A binder for this site on the HicB family antitoxin from Paenibacillus had to satisfy several kinds of chemistry at once. Strands and loops mixed acidic, basic and nonpolar side chains with exposed backbone, while a neighboring helix offered a largely hydrophobic face. The binder was a nanobody, numbered here sequentially along its chain rather than by an antibody scheme. Nothing was measured in a laboratory: structures and outcomes alike were computed.

Target sequence: MDNKYMITIKKWSDDIDGTYFVAKVPELKGCMSDRDTIKEALVNVREAISGYLEVLIESGETIPRPRNDKEIVQLLGEYTKEEIAECYQAVDKLRSIIDQLNKM

Starting nanobody: QVQLQESGGGLVQAGGSLRLSCAASGQISSIKYMGWFRQAPGKEREFVALIFRRPGFTYYADSVQGRFTISRDNAETTVYLQMNSLKPEDTAVYYCAADLRDYAVPLYEPDYWGQGTQVTVSS

Structure prediction before any mutation:
């Protein structure tokens, strides 16, 4: 619930899968989720973070420290107003969304 | 309920190349990534390479970076491991593995495993 790890989201498109969104967690190597909507990608990557951390704890591994004291979600590239609004609905009160506005 | 079948192992001279294949069957639409692990005699099984289904990100162990390449076919039911510049220390049983989780950790064991294929690199 109180995730402090950074999440980056990038929109991808190809002829096979169409448009989808990939959420990655820079502080946790290999932690990612891909879904057909931003909201689903955010929800699922938060679940992936929880699972990733459980594996580290069970293995006795050092847990990487978050770089920030709150969840930051960064949208990379260009997004529609509807996609940005969807991200806001999936993000509670403790974040900022930055990069998309630089492209308008 | 995923089944994995490796092929392509064998004997090769140092400096040579070999290509392993792994065919997945069963509930393959649920697979989030596939990869390769290996186990040398008297050693613990170790991570070699993995590839995510979307968008096809790849990760490699440091010991094989630049020499091995993981790839997949267009149907995403078969993954390959191209092994170049082989060394005697690459001798091991190579296992194909698959998992439904969105993440990979080097110490983490995937849920699904093949039976393994022997790769022997002679000097």
């Amino acid at each position: 619930m109180d995730n402090k790890y950074m999440i980056t989201i990038k929109k991808w498109s190809d002829d096979i899968d169409g448009t989808y969104f990939v959420a990655k967690v820079p502080e946790l190597k290999g932690c990612m989720s891909d879904r057909d909507t931003i909201k689903e990608a955010l929800v699922n990557v938060r679940e992936a973070i929880s699972g990733y951390l459980e594996v580290l704890i069970e293995s006795g591994e050092t847990i990487p420290r978050p770089r920030n004291d709150k969840e930051i979600v960064q949208l990379l590239g260009e997004y529609t107003k509807e996609e940005i609004a969807e991200c806001y609905q999936a993000v509670d009160k403790l974040r900022s969304i930055i990069d998309q506005l630089n492209k308008m | 309920q995923v089944q994995l079948q490796e092929s392509g192992g064998g004997l090769v001279q140092a400096g040579g190349s070999l290509r392993l294949s792994c065919a997945a069957s069963g509930q393959i639409s649920s697979i989030k990534y596939m990869g390769w692990f290996r186990q040398a005699p008297g050693k613990e099984r170790e991570f070699v390479a993995l590839i995510f289904r979307r968008p096809g990100f790849t990760y490699y162990a440091d010991s094989v970076q630049g020499r091995f390449t993981i790839s997949r076919d267009n149907a995403e039911t078969t993954v390959y491991l191209q092994m170049n510049s082989l060394k005697p220390e690459d001798t091991a049983v190579y296992y194909c593995a698959a998992d439904l989780r969105d993440y990979a950790v080097p110490l983490y064991e995937p849920d699904y495993w093949g039976q393994g294929t022997q790769v022997t690199v002679s000097s």

Each round made replacements in the best design so far, called the template, and was judged against it.

Round 1 combined F52R in CDR2 with A104V in CDR3. F52 had rested on target M32, and A104 had formed a backbone hydrogen bond with target G30. Binding under this pair was predicted to improve, and it became the template. Both contacts survived, and R52 added a salt bridge to target D34. That bridge plausibly outweighed losses elsewhere, including one between binder R53 and target D17.

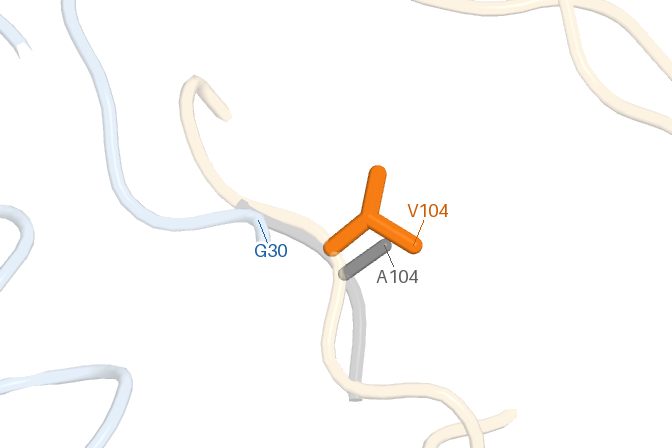
A104V beside target G30, with the old side chain gray, the new one orange and target residues blue. Each close-up shows one of several predicted models, with close polar atoms joined by dashes; the text follows the consensus of the predictions, so the two can differ.

Round 2 tried R52F, removing the arginine that touched target M32 and D34, with Y108V, at a CDR3 contact with target V55. With these replacements, predicted affinity decreased, and the template stood. F52 and V108 kept the nonpolar contacts, but the bridge to target D34 vanished. Although binder R53 regained its bridge, the result suggested that position 52 benefited from a positive charge.

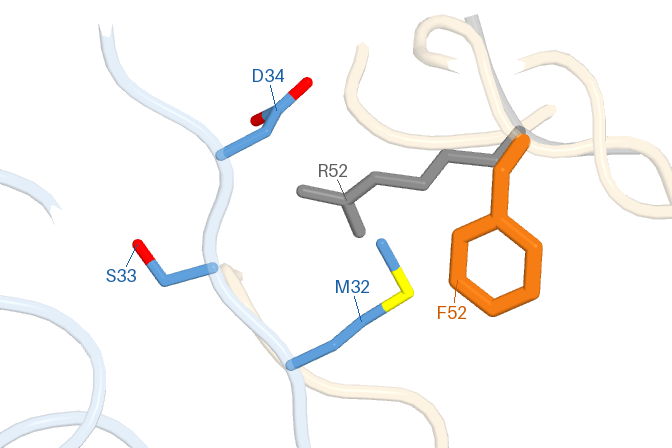
R52F with target M32, S33 and D34.

Round 3 introduced P55A and F57D in CDR2. The proline had lain against target W12, Y20 and V22, and the phenylalanine against target W12, K24 and M32. The computed verdict was better binding, and both were kept. A55 only grazed the surface, but D57 formed a salt bridge with target K24 while still touching M32. Binder Y33 and R54 gained hydrogen bonds to the target backbone at G30 and D34, respectively. Polar pairing apparently more than repaid the lost packing.

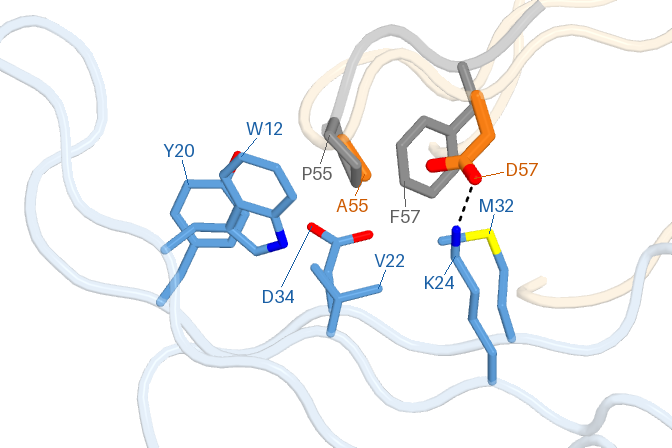
F57D and P55A with target W12, Y20, V22, K24 and M32.

Round 4 made K32H, R54H, Y59R and L107F. K32, in CDR1, had sat near the like charge of target R35, while R54 had bridged target D34 and D36 and lain against D17 and Y20. Y59 had touched target G30, and L107 target S59 and E61. Binding was predicted to be severely impaired, and the set was dropped. No reliable pose emerged. A shorter, mostly neutral histidine probably could not supply R54's salt bridges, though any of the four might have contributed.

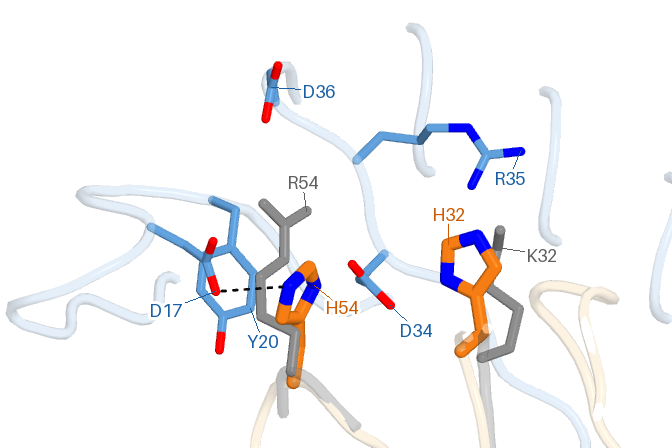
R54H and K32H with target D17, Y20, D34, R35 and D36.

Round 5 paired R54N, at the same acidic patch, with L107P, beside target S59 and E61. Predicted affinity fell sharply, so the template stayed. The complex could not be modelled with confidence. Asparagine lacked arginine's charge and reach, and proline might also have distorted CDR3.

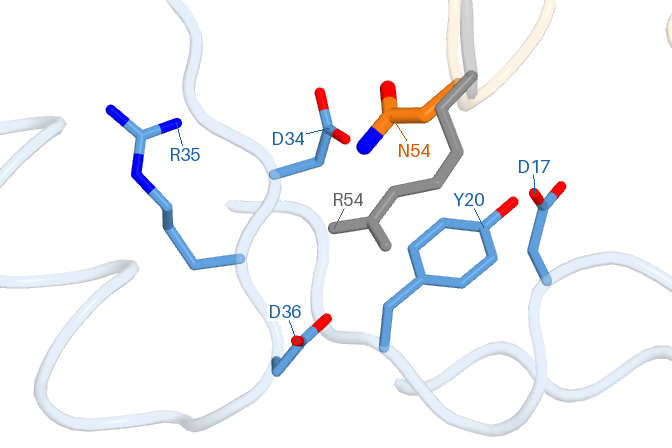
R54N, laid onto the template's pose, with target D17, Y20, D34 and D36.

Round 6 replaced both arginines that bridged target D34, through R52Y and R54I. The computed verdict was much weaker binding, and neither was kept. The binder found no dependable placement, plausibly because the target's carboxylates had lost two positive partners.

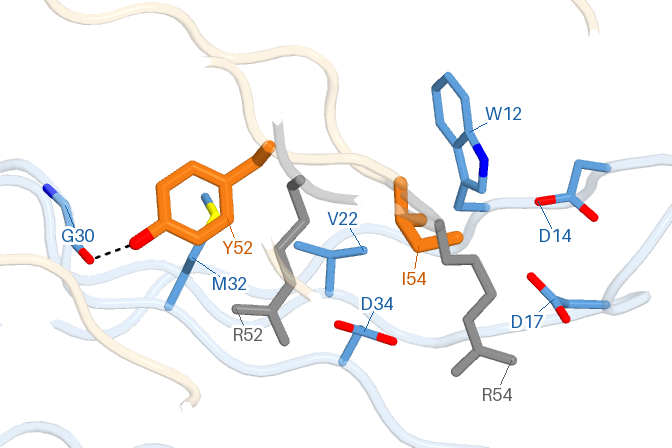
R54I and R52Y with target D14, D17, M32 and D34.

Round 7 joined Y33K, at the CDR1 tyrosine hydrogen-bonded to target G30, with R54Y, at the arginine bridging target D34 and D36. Binding under these replacements was predicted to suffer greatly, and they were discarded. The pose was uncertain, but a new charge at position 33 evidently did not make up for the two side chains removed.

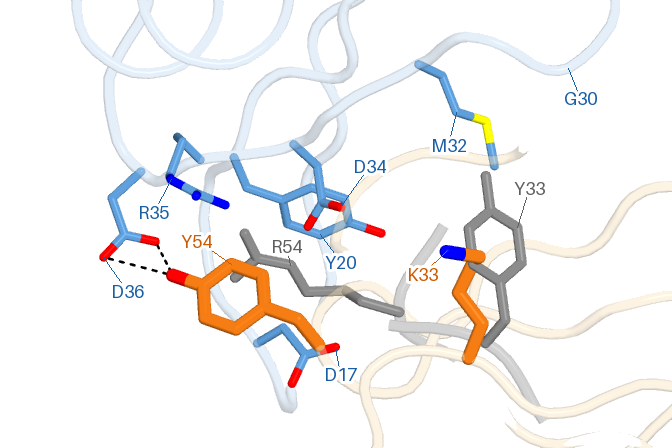
R54Y and Y33K with target D17, G30, D34 and D36.

Round 8 tested A55M and V104Q. A55 had only brushed the target around Y20 and V22, whereas V104 had paired its backbone with target G30. Affinity was expected to drop steeply, and the template was retained. M55 packed against target W12, Y20 and V22, but Q104 lost the backbone bond, as did binder R54 with target D34. Filling space seemed a poor exchange for those bonds.

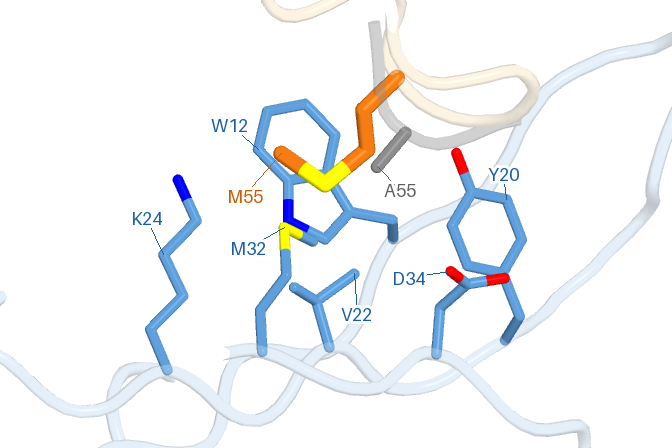
A55M with target W12, Y20 and V22.

Round 9 exchanged two tyrosines through Y33Q and Y103Q. Y33 had bonded to target G30, and Y103, in CDR3, had lain on the target helix at A48, G51 and Y52. The modelled verdict was far poorer binding, and the pair was set aside. No trustworthy pose resulted. A flexible, polar glutamine was probably ill suited to a helical surface that a flat ring had covered.

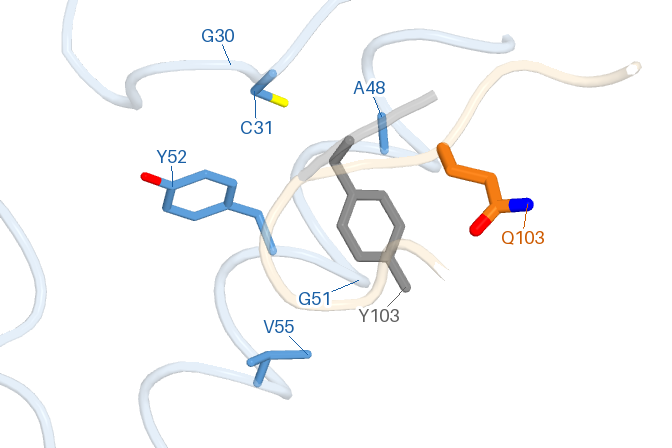
Y103Q with target A48, G51, Y52 and V55.

Round 10 combined R54I, D102M, V104I and L107D. D102, in CDR3, had bridged target R35 and hydrogen-bonded to target S33 and the M32 backbone. R54 had engaged the acidic patch, V104 target G30, and L107 target S59 and E61. Binding was predicted to be greatly impaired, and none was adopted. The binder's placement was unresolved. Removing salt bridges at two positions, and putting an acid near target E61, could each have hurt.

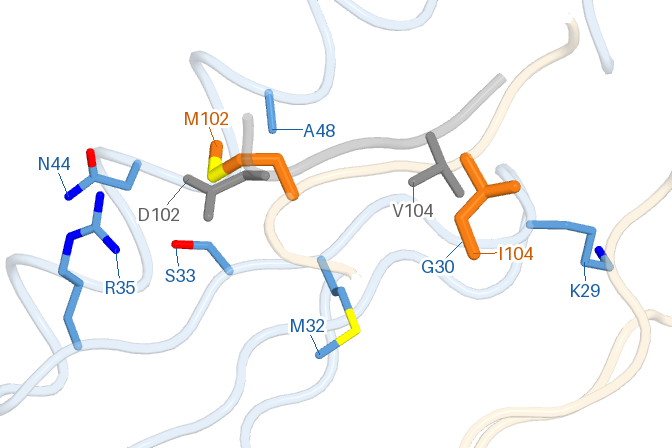
D102M and V104I with target G30, M32, S33 and R35.

Round 11 made K32R, D99Y, P106E and Y108L. K32 had been near target R35, and the three CDR3 residues had no persistent target contacts in this template. Predicted affinity increased, and all four were carried forward. R32 still faced a like charge, Y99 and E106 made no lasting contact, and L108 only skimmed target V55. The contacts did not explain the gain.

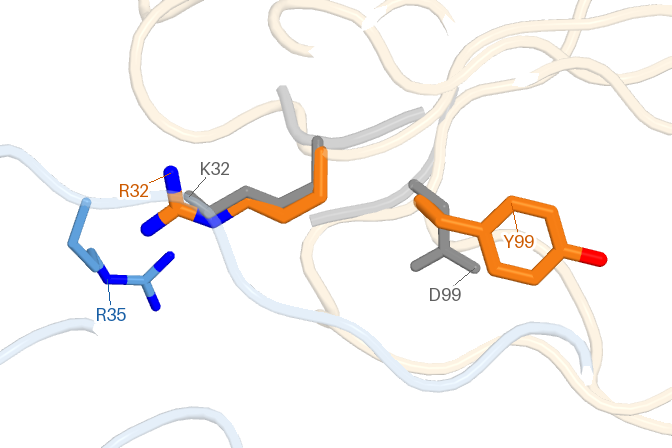
K32R and D99Y with target R35.

Round 12 altered CDR3 with D102E, Y103G, L107Y and L108A. D102 had engaged target M32, S33 and R35, Y103 had covered the helix, and the leucines had lightly touched target V55, S59 and E61. The computed verdict was much worse binding, leaving the template unchanged. E102 kept the salt bridge, G103 made a backbone bond with target Y52, and Y107 packed broadly on the helix. However, positions 102 and 104 lost their backbone bonds to target M32 and G30. Those losses, with that of the Y103 ring, probably outweighed the additions.

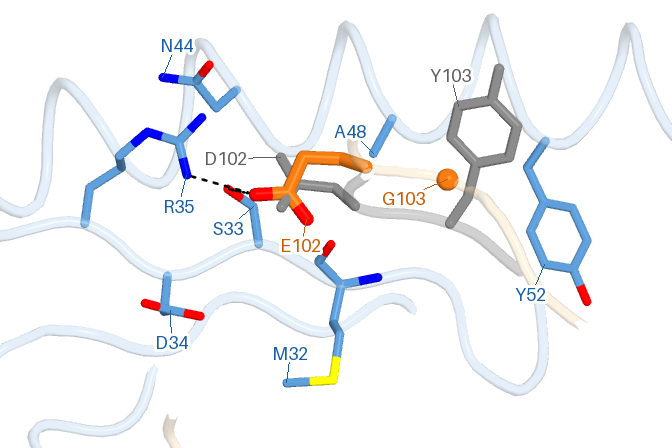
D102E and Y103G with target M32, S33, R35, A48 and Y52.

Round 13 brought Y33F, R54H, V104L and V105A. Y33 and V104 had bonded to target G30, R54 had bridged target D34 and D36, and V105 had rested on target Y52 and V55. Binding under this set was predicted to deteriorate sharply, and it was rejected. L104 kept its backbone bond, but F33, lacking a hydroxyl, lost its hydrogen bond, and A105 no longer reached target Y52. H54 hydrogen-bonded to target D17 and D34, which was probably a weak substitute for salt bridges.

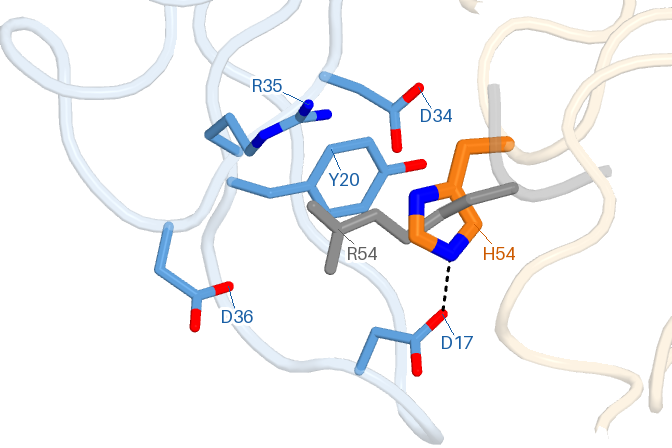
R54H with target D17, Y20, D34 and D36.

Round 14 applied L107G and L108S to the leucines that grazed target S59, E61 and V55. Affinity was expected to rise, and this became the template. The new residues made almost no contact. Elsewhere, binder R52 gained a hydrogen bond to the target M32 backbone, A55 gained one to target D34, and Y103 reached target V55. R54 gave up its bonds to target D34 but now bridged D17 and D36, and binder D102 lost its bond to target S33. Smaller, less hydrophobic residues may have let the loops settle better.

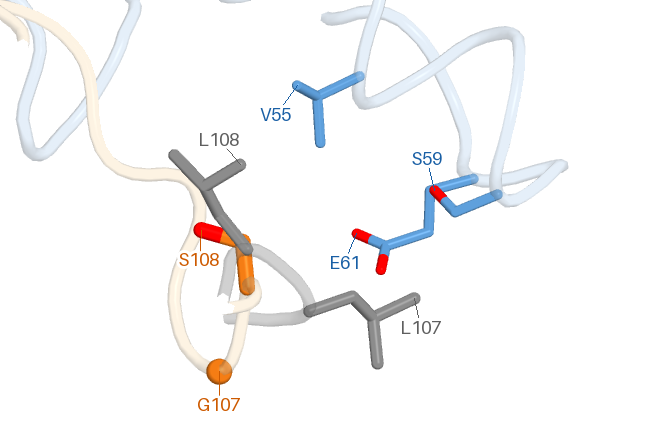
L107G and L108S with target V55, S59 and E61.

Round 15 tried R32F, at the like charge near target R35, and Y59F, at a CDR2 contact with target G30. The predicted verdict was weaker binding, and neither was retained. F32 packed against target R35, F59 touched target K29 and G30, and binder R54 recovered its bridge to target D34, while A55 lost its bond to that residue. These mixed changes offered no clear explanation, but removing an apparent repulsion had not been enough.

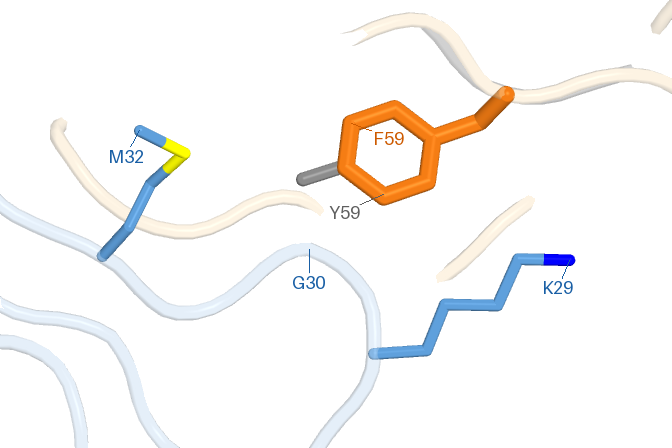
Y59F with target K29, G30 and M32.

Round 16 combined Y33Q, R52K, R54V and D57E. Y33 had bonded to target G30, while R52 had bridged target D34, R54 target D17 and D36, and D57 target K24. Binding was predicted to be heavily impaired, and the template stood. No credible pose was found. Positions 52 and 57 kept their charges with altered geometry, so the more drastic changes at 33 and 54 were the likelier causes.

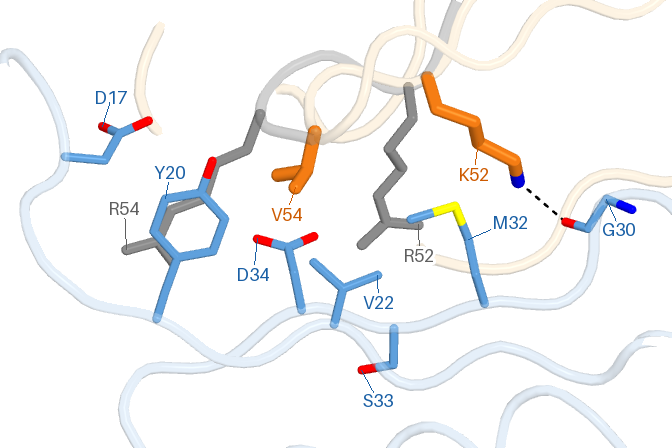
R54V and R52K with target D17, Y20, G30, M32 and D34.

Round 17 paired R54K, at the bridges to target D17 and D36, with Y103V, at the ring spanning target A48, G51, Y52 and V55. Predicted affinity decreased greatly, and both were discarded. The pose was again in doubt. Lysine kept the charge without arginine's broad hydrogen-bonding group, and valine was nonpolar but much smaller than tyrosine, so either could have been responsible.

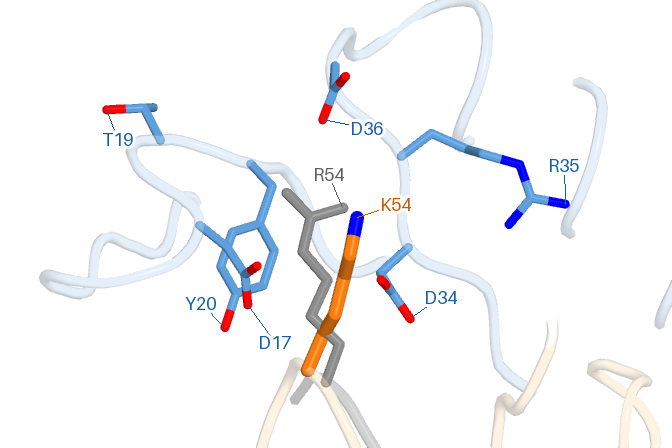
R54K with target D17, Y20, D34 and D36.

The best design was the template from round 14, carrying K32R, F52R, P55A, F57D, D99Y, A104V, P106E, L107G and Y108S relative to the start. It had a confidently modelled interface and was predicted to bind far better than the starting nanobody.

Final sequence: QVQLQESGGGLVQAGGSLRLSCAASGQISSIRYMGWFRQAPGKEREFVALIRRRAGDTYYADSVQGRFTISRDNAETTVYLQMNSLKPEDTAVYYCAAYLRDYVVEGSEPDYWGQGTQVTVSS

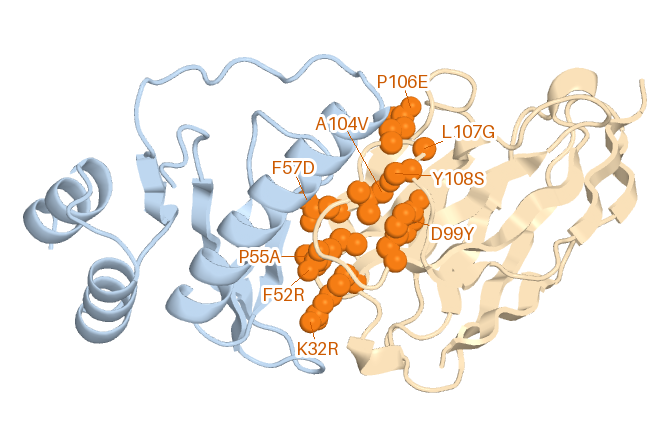
The final complex, with the target pale blue, the binder pale orange and side chains that differ from the start as orange spheres.

The predictions favored complementary charges at four binder positions: R52 against target D34, R54 against target D17 and D36, D57 against target K24, and D102 against target R35. They also favored hydrogen bonds to the target backbone, from Y33 and V104 to target G30 and from R52 and D102 to target M32. The target helix was best served by an aromatic ring at binder position 103 and a compact hydrophobic residue at 105, with small side chains at 55, 107 and 108.

The changes to avoid were replacing R54, Y33 or Y103, and adding packing at the expense of backbone bonds. Every variant that replaced one of those three residues was predicted to bind far worse. Because replacements always came in groups, however, these preferences were inferred from recurring patterns, and no single residue's contribution was isolated.